The target is a DUF2018 family protein from Campylobacterales, possibly a single domain of it.

Target sequence: MSELQYLPLLNVEYFKAFNNTENIEIQNAVKISLMMVKGFREILDELNFDEEKLRTLQFNLDDNYEVVEEIFKTMNESEIKKNLDDLLTQMVKLEMEIGDLILEHRHAS

Starting antibody Fv, numbered sequentially along each chain: VH: QVQLVQSGAEVKKPGASVKVSCKASGYTSRRYFYSWVRQAPGQGLEWMGWILGTGSLKNYAQKLQGRVTMTTDTSTSTAYMELRSLRSDDTAVYYCARVKNSYYLEEQLWGRGTLVTVSS VL: DIQMTQSPSSVSASVGDRVTITCRASQGVYAWVAWYQQKPGKAPKLLIYADDKLQSGVPSRFSGSGSGTDFTLTISSLQPEDFATYYCQQSSKGIFTFGGGTKVEIK

Predicted complex (target, then binder):
């Protein structure tokens, strides 16, 4: 797995930026996002490359993006809102990286 | 039912700039990408670049680096493409297209195109 | 950037003919491919995405095949409304390059 550019989403320290929010919907969305990043790592650690699980993760990232975006739209300007906007961008980057990984694996076959 | 409405035709002189708008009528998520594609008279399609609806990610065709700027206004669901230092071979119909993702290119909507004519 | 070589540049065909159009990505580049139909004065219309997925509302006589670097659009039985120009488009590493186009003309 050379050239993984979205390693910040695999870093638990990134998610600590959300620890002080009082908003339960934001906390839940961040927890779900963390679970998806951990799920991505688990898929990569499997003995055999599982394209179908990666495609499923792409769909789940899309769904989570919509949830986070609905919360984001209701927020006043704040440091948490800026961090959430960055999280949204990182989800899109992860989806793009998964697409590239699937292509690279198909070539190696 | 979302539609992409593009700004009207423009006539420009060489060296000028043009800014084309592409407004999504109705609700659209900021997670969609807006791709810009141009077509010179009698020629094929040329991809110019894309921008994420949030404005936070973008990528330009290498040929146009330095001359093109793509932006979004999320409050109006509008994407913009600005092309600078115009030349006569920039005469084309400029299309915007909304796509769900940058890998499968699914869920596409296309604008009707904006004719930009560059002449002395 | 990634280049897509589309062939043939034109084809003359009759209603009922099977038409095959090919695209080849630059050597060493792998791509997801979409196929489009364009009629004069109109925006392109998506036919096939993700190599072989038929877009909703597109007739089943259109099919996409191939993988990696070599891709094919097939029209199994050409209809009068299919006379148009067809384009492939690749997506890989955030780059969305079009092929040069294929004009399908009445024989």
């Amino acid at each position: 797995m050379s050239e993984l550019q979205y390693l910040p989403l695999l870093n638990v320290e990134y998610f600590k930026a959300f620890n002080n929010t009082e908003n339960i919907e934001i906390q839940n969305a961040v927890k779900i996002s963390l679970m998806m990043v951990k799920g991505f790592r688990e898929i990569l650690d499997e003995l055999n490359f599982d394209e179908e699980k990666l495609r499923t993760l792409q769909f789940n990232l899309d769904d989570n993006y919509e949830v986070v975006e609905e919360i984001f739209k209701t927020m006043n300007e704040s440091e948490i809102k800026k961090n959430l906007d960055d999280l949204l961008t990182q989800m899109v980057k992860l989806e793009m990286e998964i697409g590239d990984l699937i292509l690279e694996h198909r070539h190696a076959s | 039912q979302v539609q992409l409405v593009q700004s009207g035709a423009e006539v420009k002189k060489p060296g000028a700039s043009v800014k084309v708008s592409c407004k999504a009528s109705g609700y659209t998520s900021r997670r969609y990408f807006y791709s810009w594609v141009r077509q010179a008279p009698g020629q094929g399609l040329e991809w110019m670049g894309w921008i994420l609806g949030t404005g936070s990610l973008k990528n330009y065709a290498q040929k146009l680096q330095g001359r093109v700027t793509m932006t979004t206004d999320t409050s109006t669901s509008t994407a913009y493409m600005e092309l600078r230092s115009l030349r006569s071979d920039d005469t084309a119909v400029y299309y915007c297209a909304r796509v769900k993702n940058s890998y499968y290119l699914e869920e596409q909507l296309w604008g009707r195109g904006t004719l930009v004519t560059v002449s002395s | 950037d990634i280049q897509m070589t589309q062939s043939p540049s034109s084809v003359s065909a009759s209603v009922g003919d099977r038409v095959t159009i090919t695209c080849r990505a630059s050597q060493g580049v792998y791509a997801w491919v979409a196929w489009y139909q364009q009629k004069p004065g109109k925006a392109p219309k998506l036919l096939i995405y993700a190599d072989d997925k038929l877009q909703s509302g597109v007739p089943s006589r259109f099919s996409g095949s191939g993988s990696g670097t070599d891709f094919t659009l097939t029209i199994s039985s050409l209809q009068p409304e299919d006379f148009a120009t067809y384009y492939c488009q690749q997506s890989s590493k955030g780059i969305f390059t079009f092929g040069g186009g294929t004009k399908v003309e009445i024989k």

All structures and binding effects here are model predictions, and experiments might show something different.

## Heavy L57→N

Heavy L57, in CDR-H2, packs against target T89 and K93. For binding to the target, L57→N is predicted to be detrimental. The asparagine only grazes both residues, and neighbouring heavy S56 loses its hydrogen bond to target T89. A polar amide probably covers their carbon surfaces less well than leucine does. The starting design remains the baseline, the best design so far.

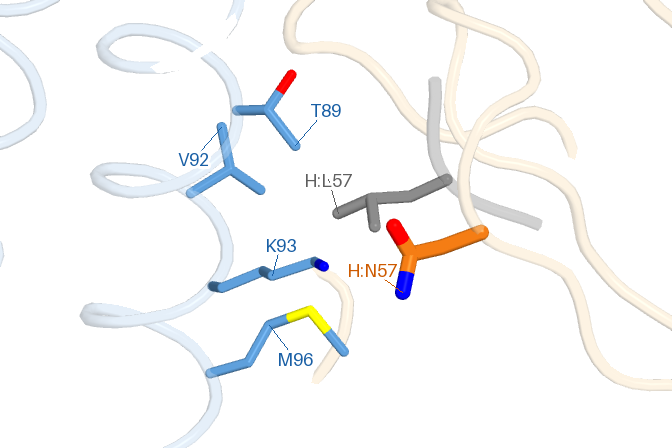
Heavy L57→N near target T89, V92, K93 and M96, with the old side chain gray, the new one orange and the target's residues blue. The close-ups each come from a single predicted structure, whose polar contacts are dashed; the text goes by what most predictions agree on, which may be fewer bonds.

## Heavy S102→L

Heavy S102, in CDR-H3, makes only faint contact with target M96. Predicted affinity with S102→L improves over the baseline. The leucine packs against that methionine, and the added nonpolar contact likely explains the gain. Elsewhere, heavy S29 switches its hydrogen bond from target E69 to E66. This mutant becomes the baseline.

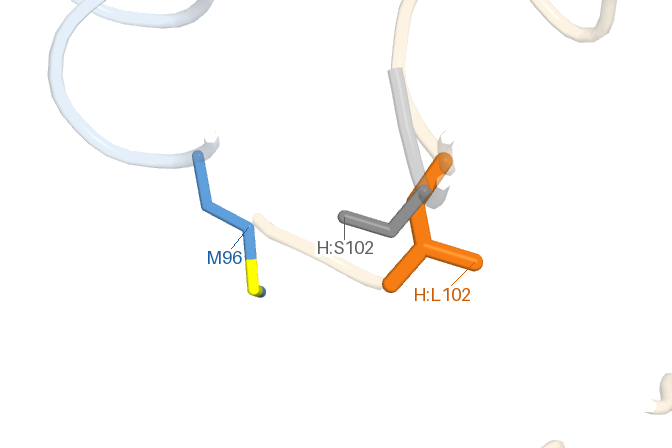
Heavy S102→L beside target M96.

## Light Y30→T

Light Y30, in CDR-L1, lies against target L103 and H107. Set against the baseline, the Y30→T mutant is predicted to bind equivalently. Threonine just brushes target L103 and R106, while heavy Y103 shifts from target E95 toward D100 and L103. Either the light-chain ring contributes little or the rearrangement compensates. The baseline is unchanged.

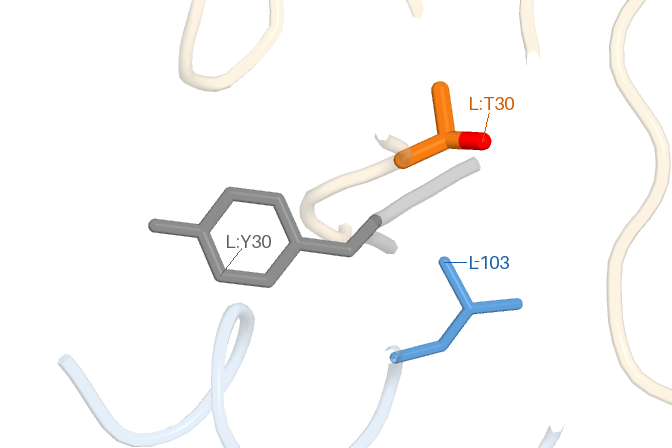
Light Y30→T near target L103, with the old binder laid onto the new pose.

## Heavy F33→Y, W50→K and Y103→P

Heavy F33 (CDR-H1) packs on target V92, and heavy W50 (CDR-H2) on target M96. Heavy Y103 (CDR-H3) lies along target Q58, E95, M96 and G99, hydrogen bonding to Q58 and the E95 backbone. The predicted verdict is a severely impaired binder.

No reliable pose emerges, so the new contacts are unknown. Losing two rings and placing a charge by the methionine could disrupt the nonpolar centre, but no single mutation can be blamed. None is kept.

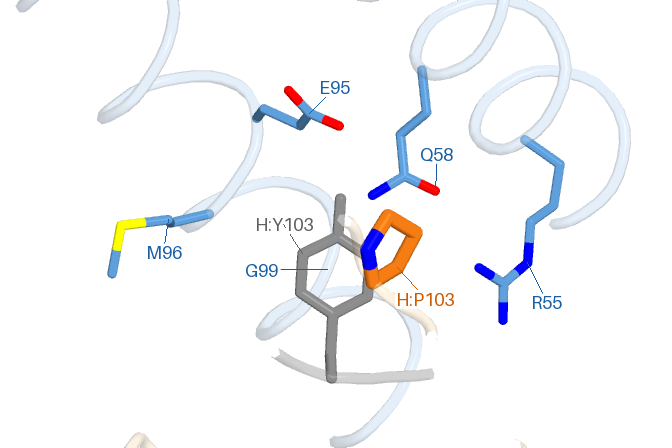
Heavy Y103→P with target R55, Q58, E95, M96 and G99.

## Heavy F33→I

Here heavy F33, which rests on target V92, changes alone. With F33→I, the modelled interface binds worse. Isoleucine makes no lasting target contact, and heavy Y103 slips off target E95. Being hydrophobic seems insufficient here, as the shorter, branched side chain probably lacks the ring's reach. Phenylalanine stays.

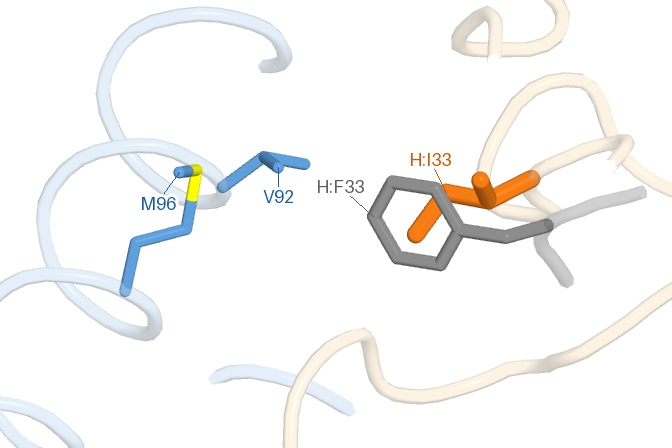
Heavy F33→I near target V92 and M96.

## Heavy S56→A

Heavy S56, in CDR-H2, hydrogen bonds to target T89. Introduce S56→A and the prediction is an improvement in binding. Alanine touches the threonine only lightly and nothing else shifts, so the contacts do not explain the gain. Possibly the hydrogen bond never repaid the cost of stripping water from the hydroxyl. The mutation joins the baseline.

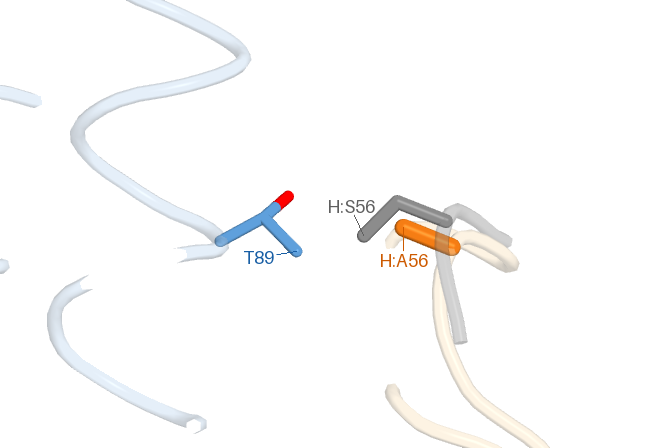
Heavy S56→A beside target T89.

## Heavy R31→L

Heavy R31, in CDR-H1, forms salt bridges with target D62 and E95 and packs against Y65 and V92. R31→L is predicted to be highly detrimental to binding. Leucine packs on target Y65 and L88, but both salt bridges disappear. Arginine's long, charged side chain can span two carboxylates, and nonpolar packing apparently cannot replace that. Arginine stays.

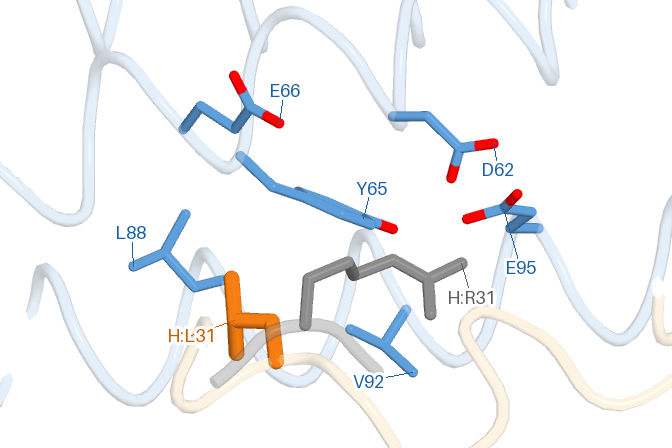
Heavy R31→L among target D62, Y65, E66, L88, V92 and E95.

## Light D51→W

Light D51, in CDR-L2, has only marginal contact with target R106 in this baseline. With D51→W, predicted affinity holds at about the same level. Tryptophan packs on target L103 and R106, but light W32 loses R106 and heavy Y104 loses target Q58. These gains and losses may cancel. The mutation is not adopted.

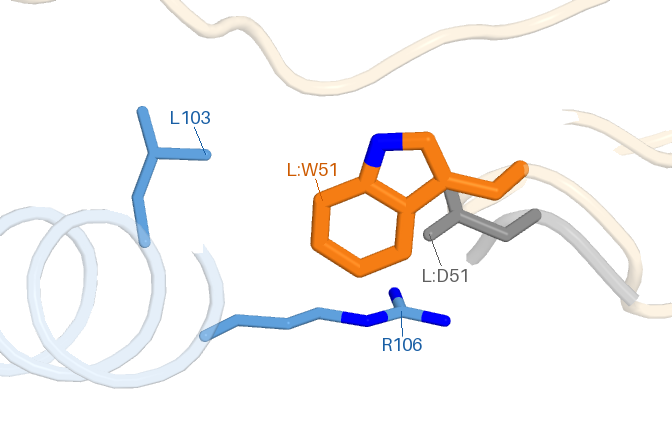
Light D51→W near target L103 and R106.

## Light S92→E

Light S92, in CDR-L3, skims target L103. Compared with the baseline, the S92→E mutant is predicted to bind worse. Glutamate finds no stable partner, and heavy S29 and Y104 also lose contacts. Repulsion from target D100 and E104, which this loop approaches, is one possible cause. Serine stays.

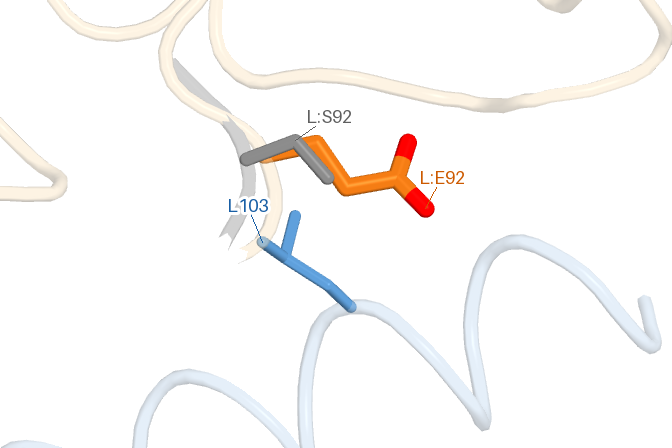
Light S92→E near target L103.

## Light Y30→S

In the current baseline, light Y30 packs against target H107. The predicted verdict on Y30→S is an equivalent binder. Serine makes only glancing contact with target L103, R106 and H107. Together with the threonine result, this suggests that the ring is dispensable. The baseline keeps tyrosine.

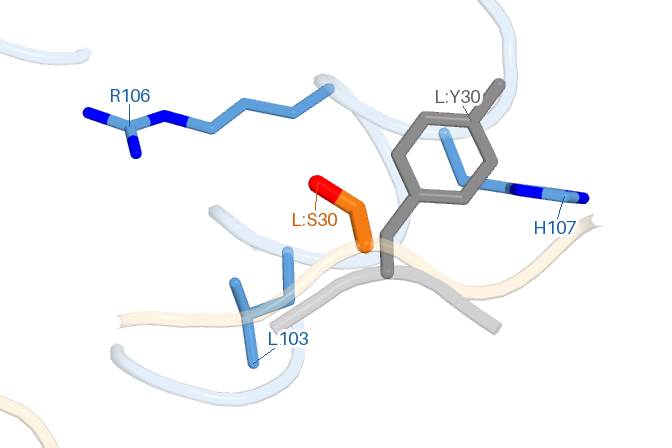
Light Y30→S near target L103, R106 and H107.

## Heavy S29→T, heavy L102→P and light V29→G

Heavy S29 (CDR-H1) hydrogen bonds to target E66, heavy L102 packs on target M96, and light V29 (CDR-L1) has no consistent target contact. With these three mutations, the modelled interface binds better.

Proline keeps the packing on target M96, neither new residue at position 29 holds a contact, and heavy Y103 gains a hydrogen bond to target E95. Proline may steady CDR-H3, but the gain cannot be assigned to one mutation. All three enter the baseline.

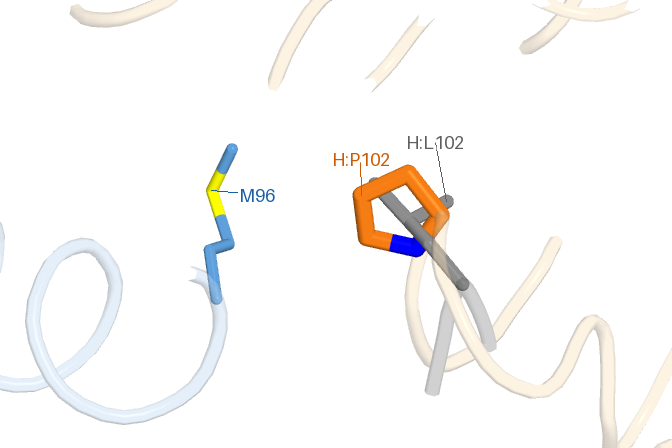
Heavy L102→P beside target M96.

## Heavy R30→K, R31→K and L52→R

Heavy R30 (CDR-H1) packs on target E69 and F72 and forms salt bridges with E69 and D85. Heavy R31 bridges target D62 and E95, and heavy L52 (CDR-H2) packs on target V92. Introduce all three mutations and predicted binding declines steeply.

The model settles on no trustworthy pose. Lysine keeps the charge but lacks arginine's broad hydrogen-bonding group, and arginine may suit the valine surface poorly. These possibilities cannot be separated, and the baseline stands.

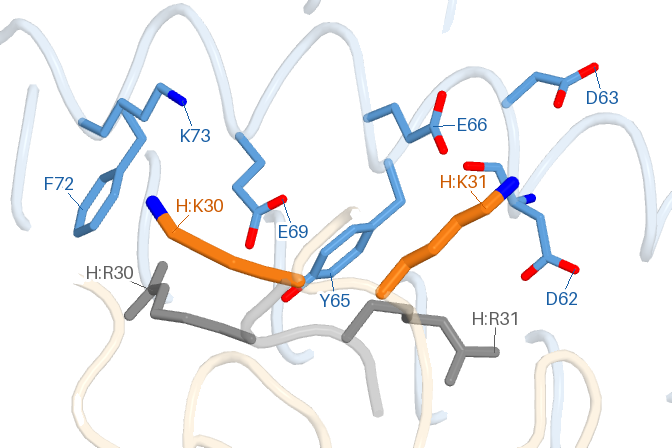
Heavy R31→K and R30→K with target D62, D63, Y65, E66, E69, F72 and K73.

## Heavy Y104→D, light Y30→S and light W32→D

Heavy Y104 (CDR-H3) packs on target R55 and Q58, hydrogen bonding to the latter. Light Y30 touches target L103 and H107. Light W32 (CDR-L1) covers target I102, L103 and R106 and hydrogen bonds to the G99 backbone. For binding, the combination is predicted to be highly detrimental.

Heavy D104 loses hold of the target. Light D32 forms a salt bridge with target R106, but light D51 loses its own. Since Y30→S alone was neutral on an earlier baseline, replacing the other two rings with aspartates is the likelier cause. The mutant is dropped.

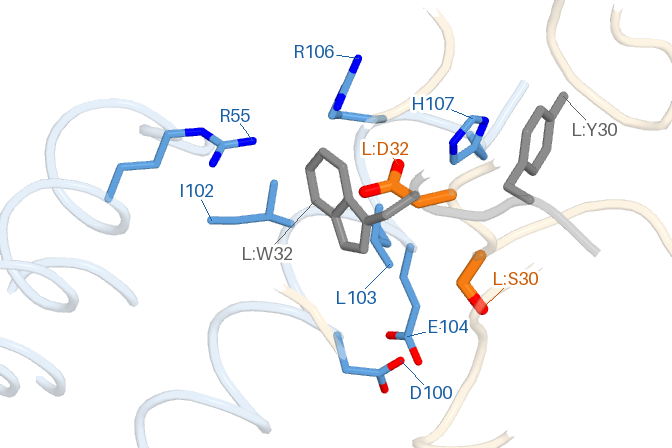
Light W32→D and Y30→S with target R55, D100, I102, L103, E104, R106 and H107.

## Heavy Y103→L

Heavy Y103 now hydrogen bonds to target E95 and packs on E95, M96 and G99. Predicted affinity with Y103→L falls below the baseline. Leucine still touches target M96 and G99 but loses E95 entirely. Tyrosine probably fits because it offers both a flat packing face and a hydroxyl. It is retained.

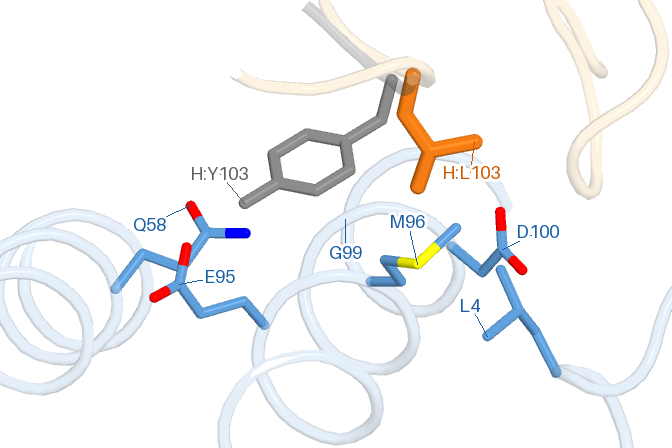
Heavy Y103→L with target L4, Q58, E95, M96, G99 and D100.

## Light Y30→R, W32→F and K93→S

Light Y30 packs on target L103 and H107, light W32 spans target G99, I102, L103 and R106, and light K93 (CDR-L3) forms a salt bridge with target E104. Against the baseline, this mutant's predicted binding is worse.

Arginine keeps only the contact with target H107, phenylalanine gives up target I102 and the G99 hydrogen bond, and serine loses the salt bridge. Any of these losses could contribute. The baseline is unchanged.

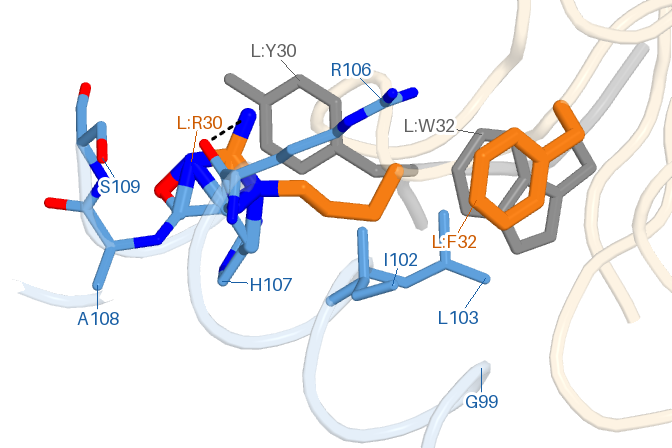
Light W32→F and Y30→R with target G99, I102, L103, R106, H107, A108 and S109.

## Final design and target preferences

The best design carries heavy S29→T, S56→A and S102→P (by way of leucine), plus light V29→G. It is predicted to bind far better than the start, with a confidently modelled interface.

Final sequence: VH: QVQLVQSGAEVKKPGASVKVSCKASGYTTRRYFYSWVRQAPGQGLEWMGWILGTGALKNYAQKLQGRVTMTTDTSTSTAYMELRSLRSDDTAVYYCARVKNPYYLEEQLWGRGTLVTVSS VL: DIQMTQSPSSVSASVGDRVTITCRASQGGYAWVAWYQQKPGKAPKLLIYADDKLQSGVPSRFSGSGSGTDFTLTISSLQPEDFATYYCQQSSKGIFTFGGGTKVEIK

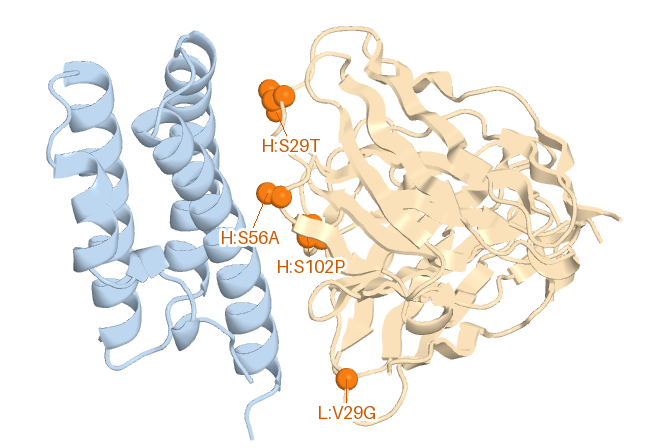
The whole final complex, with the target pale blue, the binder pale orange and side chains that differ from the start as orange spheres.

The predictions favor nonpolar cover over the helical surface around target T89, V92 and M96: phenylalanine at heavy 33, leucine at heavy 57, alanine at heavy 56, and leucine or proline at heavy 102. They also favor arginine at heavy 31, pairing with target D62 and E95, and tyrosine at heavy 103.

Heavy R30, W50, L52 and Y104 and light W32 and K93 make further contacts that look worth keeping, though they were changed only in combinations. Light 30 tolerates small polar residues, and light 51 accepts tryptophan without predicted gain.

The predictions argue against removing the charge at heavy 31, swapping the rings at heavy 33 or 103 for aliphatic side chains, putting a polar amide at heavy 57, or adding an acid at light 92.